A binder to this Staphylococcus helix-turn-helix transcriptional regulator faced a mixed chemical problem: leucines lay among the lysines of a helix, near an acidic C-terminal tail studded with isoleucines. Covering those hydrophobic groups meant accommodating charges of both signs.

Target sequence: MNIKARRKEINVALANRETNLKQVSKEIGMSPTNLYNIVGDKPTLKGALKLAKYLDGQLEDYFEIDIEE

Starting antibody Fv: VH: EVQLQESGPGLVKPSETLSLTCTVSGDSLSKYLLNWIRQPPGRALEWMGYILSEGYSVYSLSLRSRITISRDTSKNQYSLRLSSVTAADTAMYYCALTRKSRLSTDYWGQGTTVTVSS VL: DIVLTQSPSSLSASVGDRVTITCRASESLNPSRSKLMHWFQQKPGKAPKLLIYLLSRLQSGVPSRFSGSGSGTDFTLTISSLQPEDFATYYCQQSGFTPATFGQGTKLEIK

Here is the predicted structure of the unmutated complex.
């Protein structure tokens, strides 16, 4: 399973909430570095689920999930 | 190989808390999500929630206010707690493993019946 | 929540028949979510057994007479030549949206 952040959708959602990743990291109990990795090159399923929940959305709204064949 | 077994009281009084345990053996838990899924008599399967090997839980919205799924990694045990039960919570309860690489639910326990009755 | 509606709710068929069970989603599933469709068989008194995962892939140990297909709103399970051991209830499941949801089931009876 490969997880990739939909950065544009995440950035729009952050802007709509008038917040940023550093503030979100405090609210969901994650280091800023870890959250930057989640939305960058090293997403984890747990991190993706936590961010999507914070943004009041479905996992696939903010992350692309590819099942390798 | 992979084995799951549900256990807990078969009878629970209305308004009390339903509490079940799932014991898992035969593989690394990091490969899986552990689900709780129930089936009322003669009715469809209902997904209740899952827990990641890292301890993070995701719940059905309809049950979110009453449900807790947790794990004890030292014992390869998972717990389901469902508070404030009514007759509508009478069902067969299953634990089941979803393989993260496929998001498919490959392994199921035998199930345990819980009846909510005075 | 995604509602999955199965058709028919029950049927009787003879050994050797081709059987098709349909599963309709309450909204269209994009291609990646359409792949996250699974089928289960449940015999009386037993836990469900995975038959088909990722839309069309056979689980290990499942006979090749079972196949799955579909996209968007419409999904099918096909049994190409019904056998006596195939009487059971069949469920579709989607896992592309949270919560994962099951169809209401299709009871297949063998004549």
């Amino acid at each position: 399973m490969n997880i990739k952040a939909r950065r544009k959708e995440i950035n729009v959602a952050l802007a709509n909430r008038e917040t940023n990743l550093k503030q979100v990291s405090k609210e969901i109990g994650m280091s800023p570095t870890n959250l930057y990795n989640i939305v960058g090159d090293k997403p984890t399923l747990k991190g993706a689920l936590k961010l999507a929940k914070y943004l009041d959305g479905q996992l696939e709204d903010y992350f692309e999930i590819d099942i390798e064949e | 190989e992979v084995q799951l077994q549900e256990s807990g009281p078969g009878l629970v009084k209305p308004s009390e808390t339903l509490s079940l345990t799932c014991t898992v053996s035969g593989d690394s838990l990091s490969k899986y999500l552990l689900n709780w899924i129930r089936q009322p008599p003669g009715r469809a399967l209902e997904w209740m929630g899952y827990i990641l090997s890292e301890g993070y839980s995701v719940y059905s919205l309809s049950l979110r206010s009453r449900i807790t799924i947790s794990r004890d990694t030292s014992k390869n045990q998972y717990s389901l707690r469902l508070s404030s039960v009514t007759a509508a919570d009478t069902a067969m309860y299953y634990c089941a493993l979803t393989r993260k690489s496929r998001l498919s639910t490959d392994y199921w326990g035998q199930g345990t019946t819980v009846t909510v009755s005075s | 929540d995604i509602v999955l509606t199965q058709s028919p709710s029950s049927l009787s068929a003879s050994v050797g028949d081709r059987v098709t069970i349909t599963c309709r989603a309450s909204e269209s599933l994009n291609p990646s979510r359409s792949k996250l469709m699974h089928w289960f068989q449940q015999k009386p008194g037993k836990a469900p057994k995975l038959l088909i995962y990722l839309l069309s892939r056979l689980q290990s140990g499942v006979p090749s007479r079972f196949s799955g297909s579909g996209s968007g709103t419409d999904f099918t399970l096909t049994i190409s030549s019904l056998q006596p051991e195939d009487f059971a209830t069949y469920y579709c499941q989607q896992s592309g949206f949270t919560p994962a949801t099951f169809g209401q089931g299709t009871k297949l009876e063998i004549k």

All structures and outcomes here were computed, with a prediction and not an assay deciding each verdict. The prefixes H: and L: mark the binder's heavy and light chains, each numbered sequentially, and unprefixed residues belong to the target.

At the start, H:Leu52 and H:Tyr56 lay against the helix bearing Lys46, while H:Leu103 and L:Leu54 covered Ile67 and L:Arg57 paired with Glu69.

After H:K31N, L:K35R, L:L36Y and L:T98E, the binder was predicted to hold the target far more loosely than the starting sequence did. Of the original residues, only L:Thr98 in CDR-L3 had made a steady contact, a backbone hydrogen bond to Gln58. The variant could not be placed reliably, and no single mutation could be blamed.

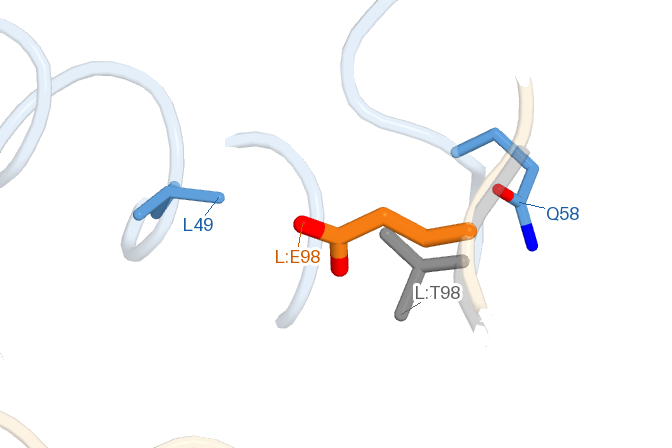
L:T98E is overlaid on the earlier pose near Leu49 and Gln58, with the old side chain gray, the new one orange and target residues blue. In every panel, a dashed line is a polar contact in that particular model; a bond that most other predictions lack is treated as absent in the text.

The combination of H:Y50H, H:V58F, L:S32N and L:R33Q was evaluated for its effect on binding, and the prediction was strongly unfavorable. Both CDR-H2 residues had grazed Leu49, while in CDR-L1, L:Ser32 had brushed Glu60 and L:Arg33 had rested against it. Removing a positive charge beside an acid may have hurt, but no dependable pose emerged to check this.

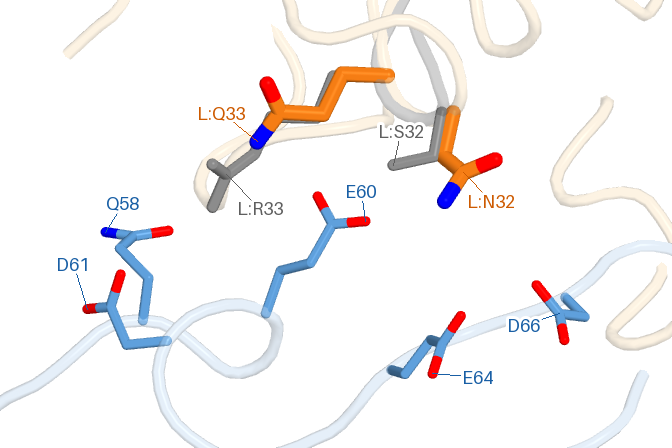
L:S32N and L:R33Q are overlaid on the earlier pose near Glu60, Asp61, Glu64 and Asp66.

Following H:Y56F, predicted binding was enhanced, and this variant became the parent sequence. Without its hydroxyl, the CDR-H2 ring kept Lys46, Leu49 and Lys50 and also reached Lys53. H:Leu52 and H:Val58 settled against Leu49 and H:Glu54 gained a backbone hydrogen bond to Lys46, although CDR-L3 lost contacts with Gln58. In this pose, the less polar ring probably suited a surface formed by leucine and the hydrocarbon stems of lysines.

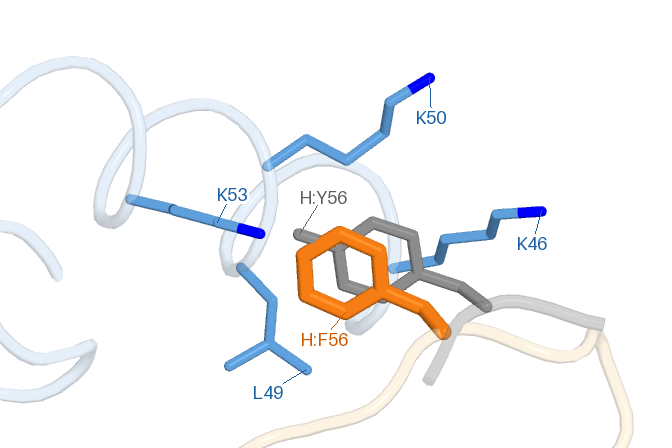
H:Y56F is shown with Lys46, Leu49, Lys50 and Lys53.

The variant carrying H:S101D and L:F97W was expected to bind more avidly than the parent sequence, and both mutations were kept. In CDR-H3, the aspartate skimmed Met1 and Ile67 as serine had, adding a glancing contact with Glu68. In CDR-L3, tryptophan lay against Glu60, which phenylalanine had scarcely reached. The larger ring was a plausible source of the gain, though neither mutation was tested alone.

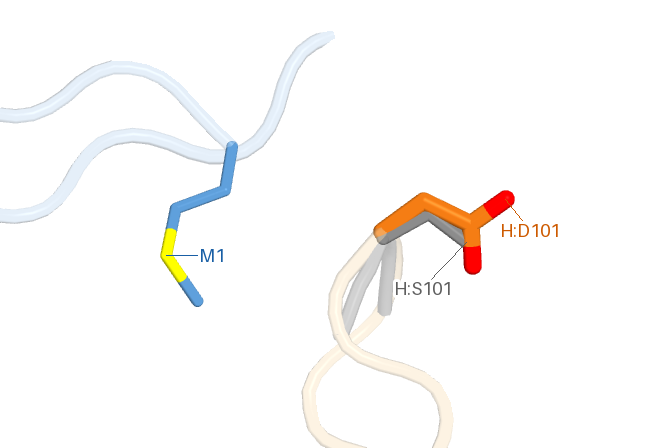
H:S101D is shown with Met1.

After L:T98E alone, the modelled hold on the target was much looser than the parent's. By now the threonine sat against Gln58 and hydrogen-bonded to Glu60 through both backbone and side chain. Glutamate left the binder without a reliable placement, perhaps because this arrangement would have put an acid where Glu60 had found a hydrogen-bond donor.

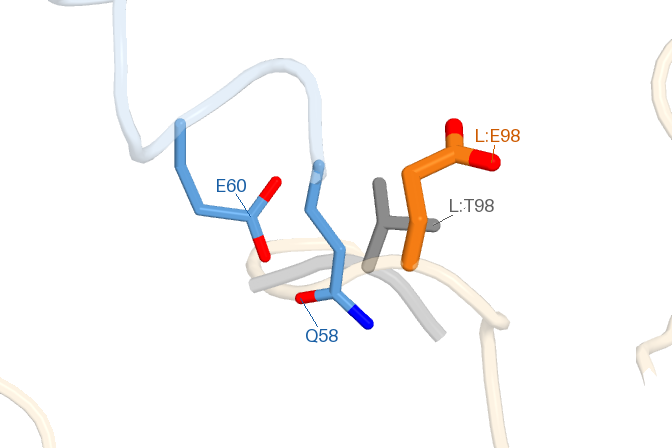
L:T98E is shown with Gln58 and Glu60.

H:F56Y and L:S32R were evaluated together, and the computed call was strongly unfavorable. L:Ser32 had only brushed Ile65 and Asp66, whereas arginine formed salt bridges with Asp66 and Glu69 and a hydrogen bond to the Ile67 backbone. However, the binder shifted: H:Tyr56 retained only Leu49, and H:Leu52 left Lys46 and Leu49. The new bonds to the tail apparently did not repay the lost helix packing.

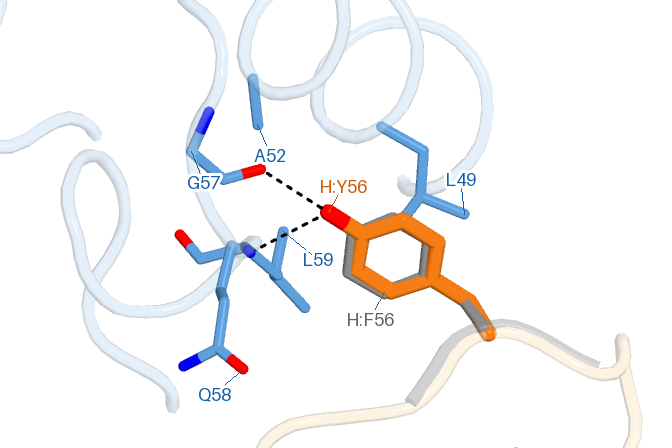
H:F56Y is shown near Leu49, Gln58 and Leu59, with the old binder overlaid on the new pose.

Following L:K35R and L:T98E, predicted binding was sharply reduced, and the pose became uncertain. L:Lys35 in CDR-L1 had paired with Asp66 and bonded to the Ile67 backbone, while L:Thr98 had engaged Gln58 and Glu60. Because L:T98E alone had already been costly, this said little about the arginine.

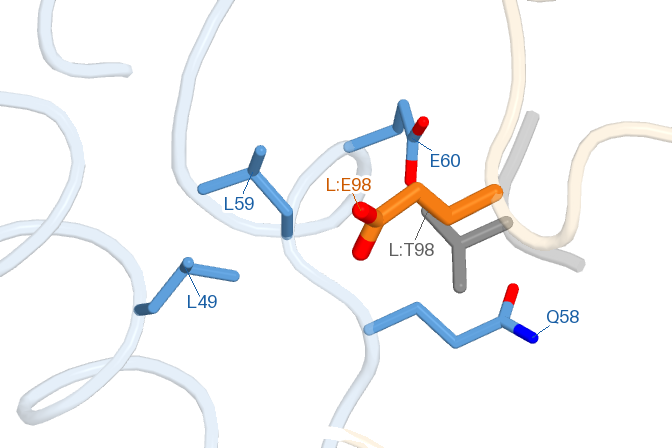
L:T98E is shown with Leu49, Gln58, Leu59 and Glu60.

The L:L36S variant was expected to bind far less avidly than the parent sequence. This CDR-L1 leucine had rested on Ile67, and with serine no trustworthy complex emerged. A small polar side chain probably could not supply the hydrophobic cover that the isoleucine needed.

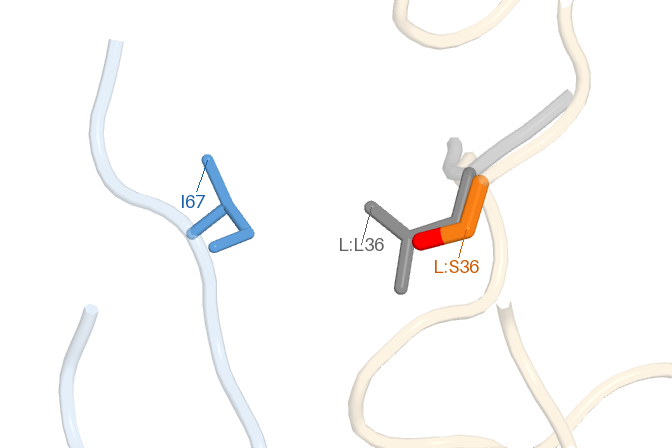
L:L36S is overlaid on the earlier pose beside Ile67.

After L:S32R and L:T98E, the binder was predicted to hold on much more loosely than the parent sequence. The serine had lightly touched Ile65 and Asp66 and the threonine had bonded to Glu60, but their replacements could not be positioned with confidence. Arginine was evidently not enough to rescue the glutamate.

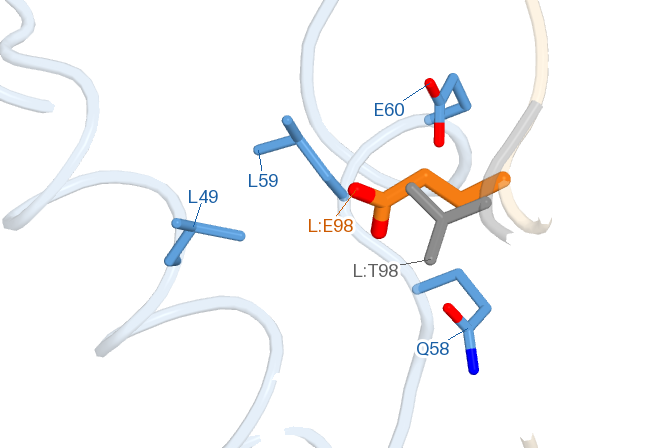
L:T98E is drawn beside Gln58, Leu59 and Glu60.

The set H:F56Y, L:S32R, L:T98E and L:P99S was evaluated, and the predicted effect on binding was favorable, making it the parent sequence. The binder took a different pose. L:Arg32 replaced serine's faint contacts with a salt bridge to Glu60, a hydrogen bond to the Ile65 backbone and packing against Ile67. L:Glu98 gave up threonine's bonds to Glu60, lying along Gln58 and Leu59 and bonding to the Leu59 backbone. H:Tyr56 kept the ring's helix contacts except Lys53. H:Leu52 and H:Val58 lost their packing against Leu49, but H:Lys100 and L:Trp97 reached Met1, and H:Asp101 bonded backbone to backbone with Glu68.

Three of these mutations had appeared in heavy losses, and the fourth, at L:99, made no steady contact before or after. Removing proline may have let CDR-L3 steer glutamate away from Glu60, leaving that acid to arginine, but only the combination was shown to help.

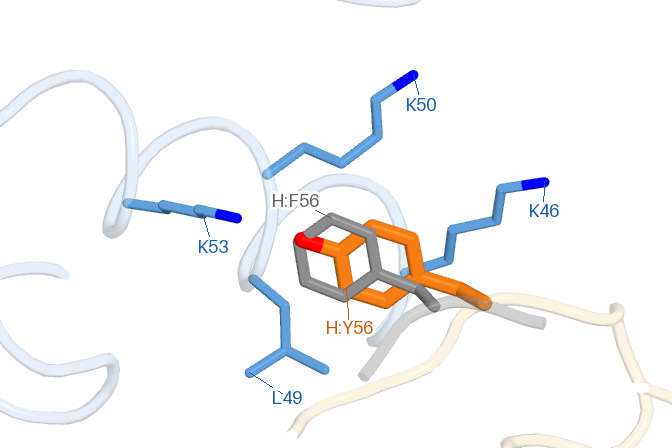
H:F56Y is shown with Lys46, Leu49, Lys50 and Lys53.

Following H:Y50M and L:L36V, computed binding was greatly reduced. Local changes were small: methionine lost tyrosine's faint contact with Leu49, and valine grazed Ile67 as leucine had. Elsewhere, L:Arg32 lost Glu60, Ile65 and Ile67, and L:Arg33 approached the like-charged Arg6. One or both original residues may therefore have helped position CDR-L1.

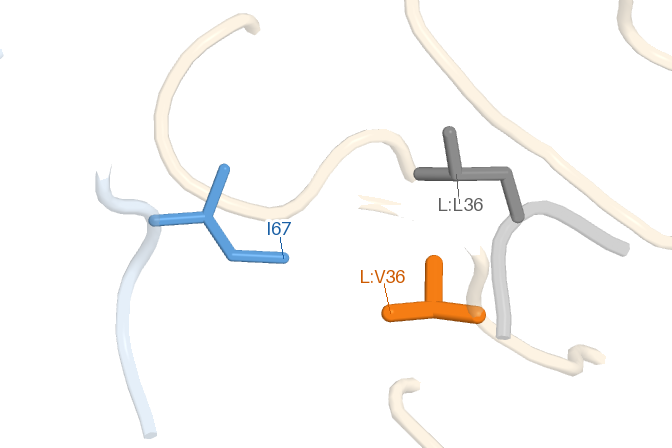
L:L36V is shown with Ile67.

The variant with H:L52M, H:Y56V, H:K100E and L:R32K was expected to bind much less avidly than the parent sequence. Methionine added Leu49 to leucine's contacts with Leu45 and Lys46, but valine lost Lys46, and glutamate kept Leu45 while losing Met1. L:Lys32 retained the bonds to Glu60 and Ile65 and gained a salt bridge to Asp66, yet no longer covered Ile67. The hydrogen bonds from H:Asp101 to Glu68 and L:Trp97 to Glu60 also disappeared. An extra charge pair seemingly could not offset these scattered losses.

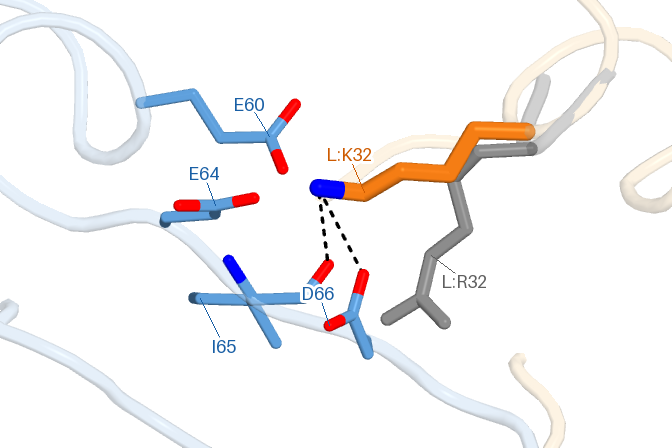
L:R32K is shown near Glu60, Ile65 and Asp66, with the old binder overlaid on the new pose.

After H:R102K, L:R32S, L:R57K and L:W97F, the predicted hold was far looser than the parent's. H:Lys102 lost arginine's salt bridge to Glu68, and L:Ser32 kept none of arginine's contacts, whereas L:Lys57 in CDR-L2 preserved the pairing with Glu69. L:Phe97 stayed among Met1, Leu45, Leu59 and Ile65 and added Ile67, but lost Glu60. Weaker engagement of Glu60 and Glu68 was a likely cause.

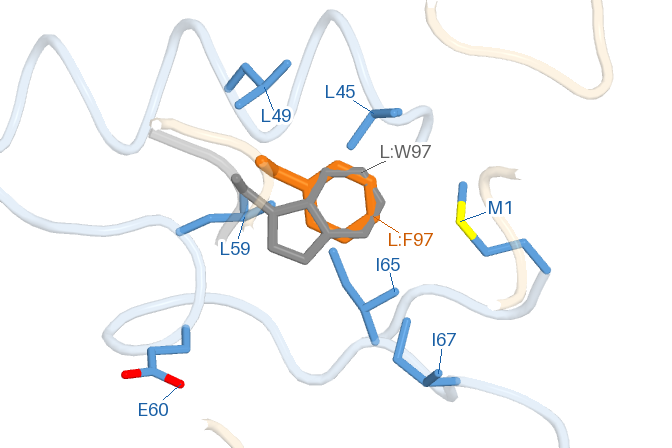
L:W97F is shown with Met1, Leu45, Leu59, Glu60, Ile65 and Ile67.

H:Y56F, H:S104G, L:R32S and L:W97F were evaluated as a group, and the prediction was strongly unfavorable. The H:56 ring kept the same helix partners, and H:104 had no steady contact either way. L:Ser32 again disengaged, L:Phe97 again traded Glu60 for Ile67, and H:Asp101 lost its backbone bond to Glu68. Added CDR-H2 contacts with Lys46 and Leu49 did not compensate, which cast suspicion on the recurring light-chain pair.

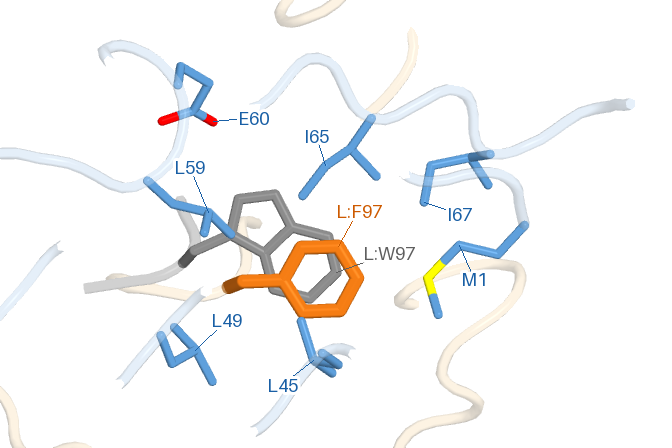
L:W97F is drawn among Met1, Leu45, Leu49, Leu59, Glu60 and Ile65.

Following H:R99N, L:K35R, L:W97F and L:E98Q, predicted binding was essentially unaltered, and the parent sequence was retained. H:Asn99 lost a marginal contact with Glu68, while L:Arg35 kept lysine's bond to the Glu68 backbone but left Glu69. L:Gln98 preserved glutamate's contacts and added a bond to the Gly57 backbone, suggesting that the charge was dispensable. L:Phe97 kept the hydrophobic contacts and lost Glu60, but here L:Arg32 remained and pressed against that acid. By inference, losing the arginine had mattered more than shrinking the ring in the preceding two variants.

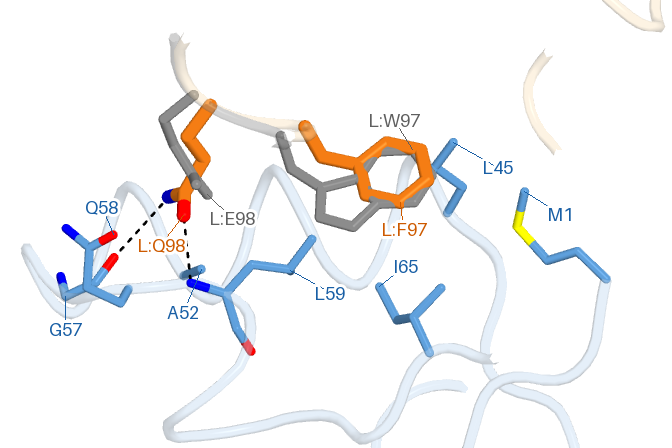
L:W97F and L:E98Q are shown with Met1, Leu45, Gly57, Gln58, Leu59 and Ile65.

The best design carried H:S101D, L:S32R, L:F97W, L:T98E and L:P99S, with H:Tyr56 restored, and was predicted to bind far better than the start.

Final sequence: VH: EVQLQESGPGLVKPSETLSLTCTVSGDSLSKYLLNWIRQPPGRALEWMGYILSEGYSVYSLSLRSRITISRDTSKNQYSLRLSSVTAADTAMYYCALTRKDRLSTDYWGQGTTVTVSS VL: DIVLTQSPSSLSASVGDRVTITCRASESLNPRRSKLMHWFQQKPGKAPKLLIYLLSRLQSGVPSRFSGSGSGTDFTLTISSLQPEDFATYYCQQSGWESATFGQGTKLEIK

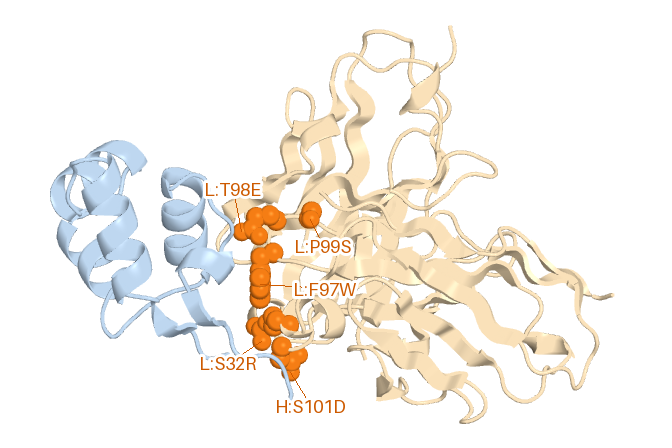
The whole final complex is shown with the target pale blue, the binder pale orange and side chains that differ from the start as orange spheres.

The predictions favored a binder that held helix and tail together. On the helix, that meant an aromatic ring at H:56 across Lys46, Leu49 and Lys50, with hydrophobic H:Leu52 alongside. A second ring at L:97 covered Met1, Leu45, Leu59 and Ile65, with phenylalanine tolerated in place of tryptophan in one combination. In the final pose, arginine at L:32 linked Glu60, Ile65 and Ile67, and a hydrogen-bond acceptor at L:98 met the Leu59 backbone. The tail was served by basic side chains at H:102, L:35 and L:57 and by L:Leu54 against Ile67.

The predictions argued against shrinking L:Leu36, giving up L:Arg32 once it was seated, or gaining salt bridges at the expense of helix packing, though only the first was tested in isolation. They also disfavored piecemeal use of L:S32R and L:T98E, which improved the design only together and alongside H:F56Y and L:P99S.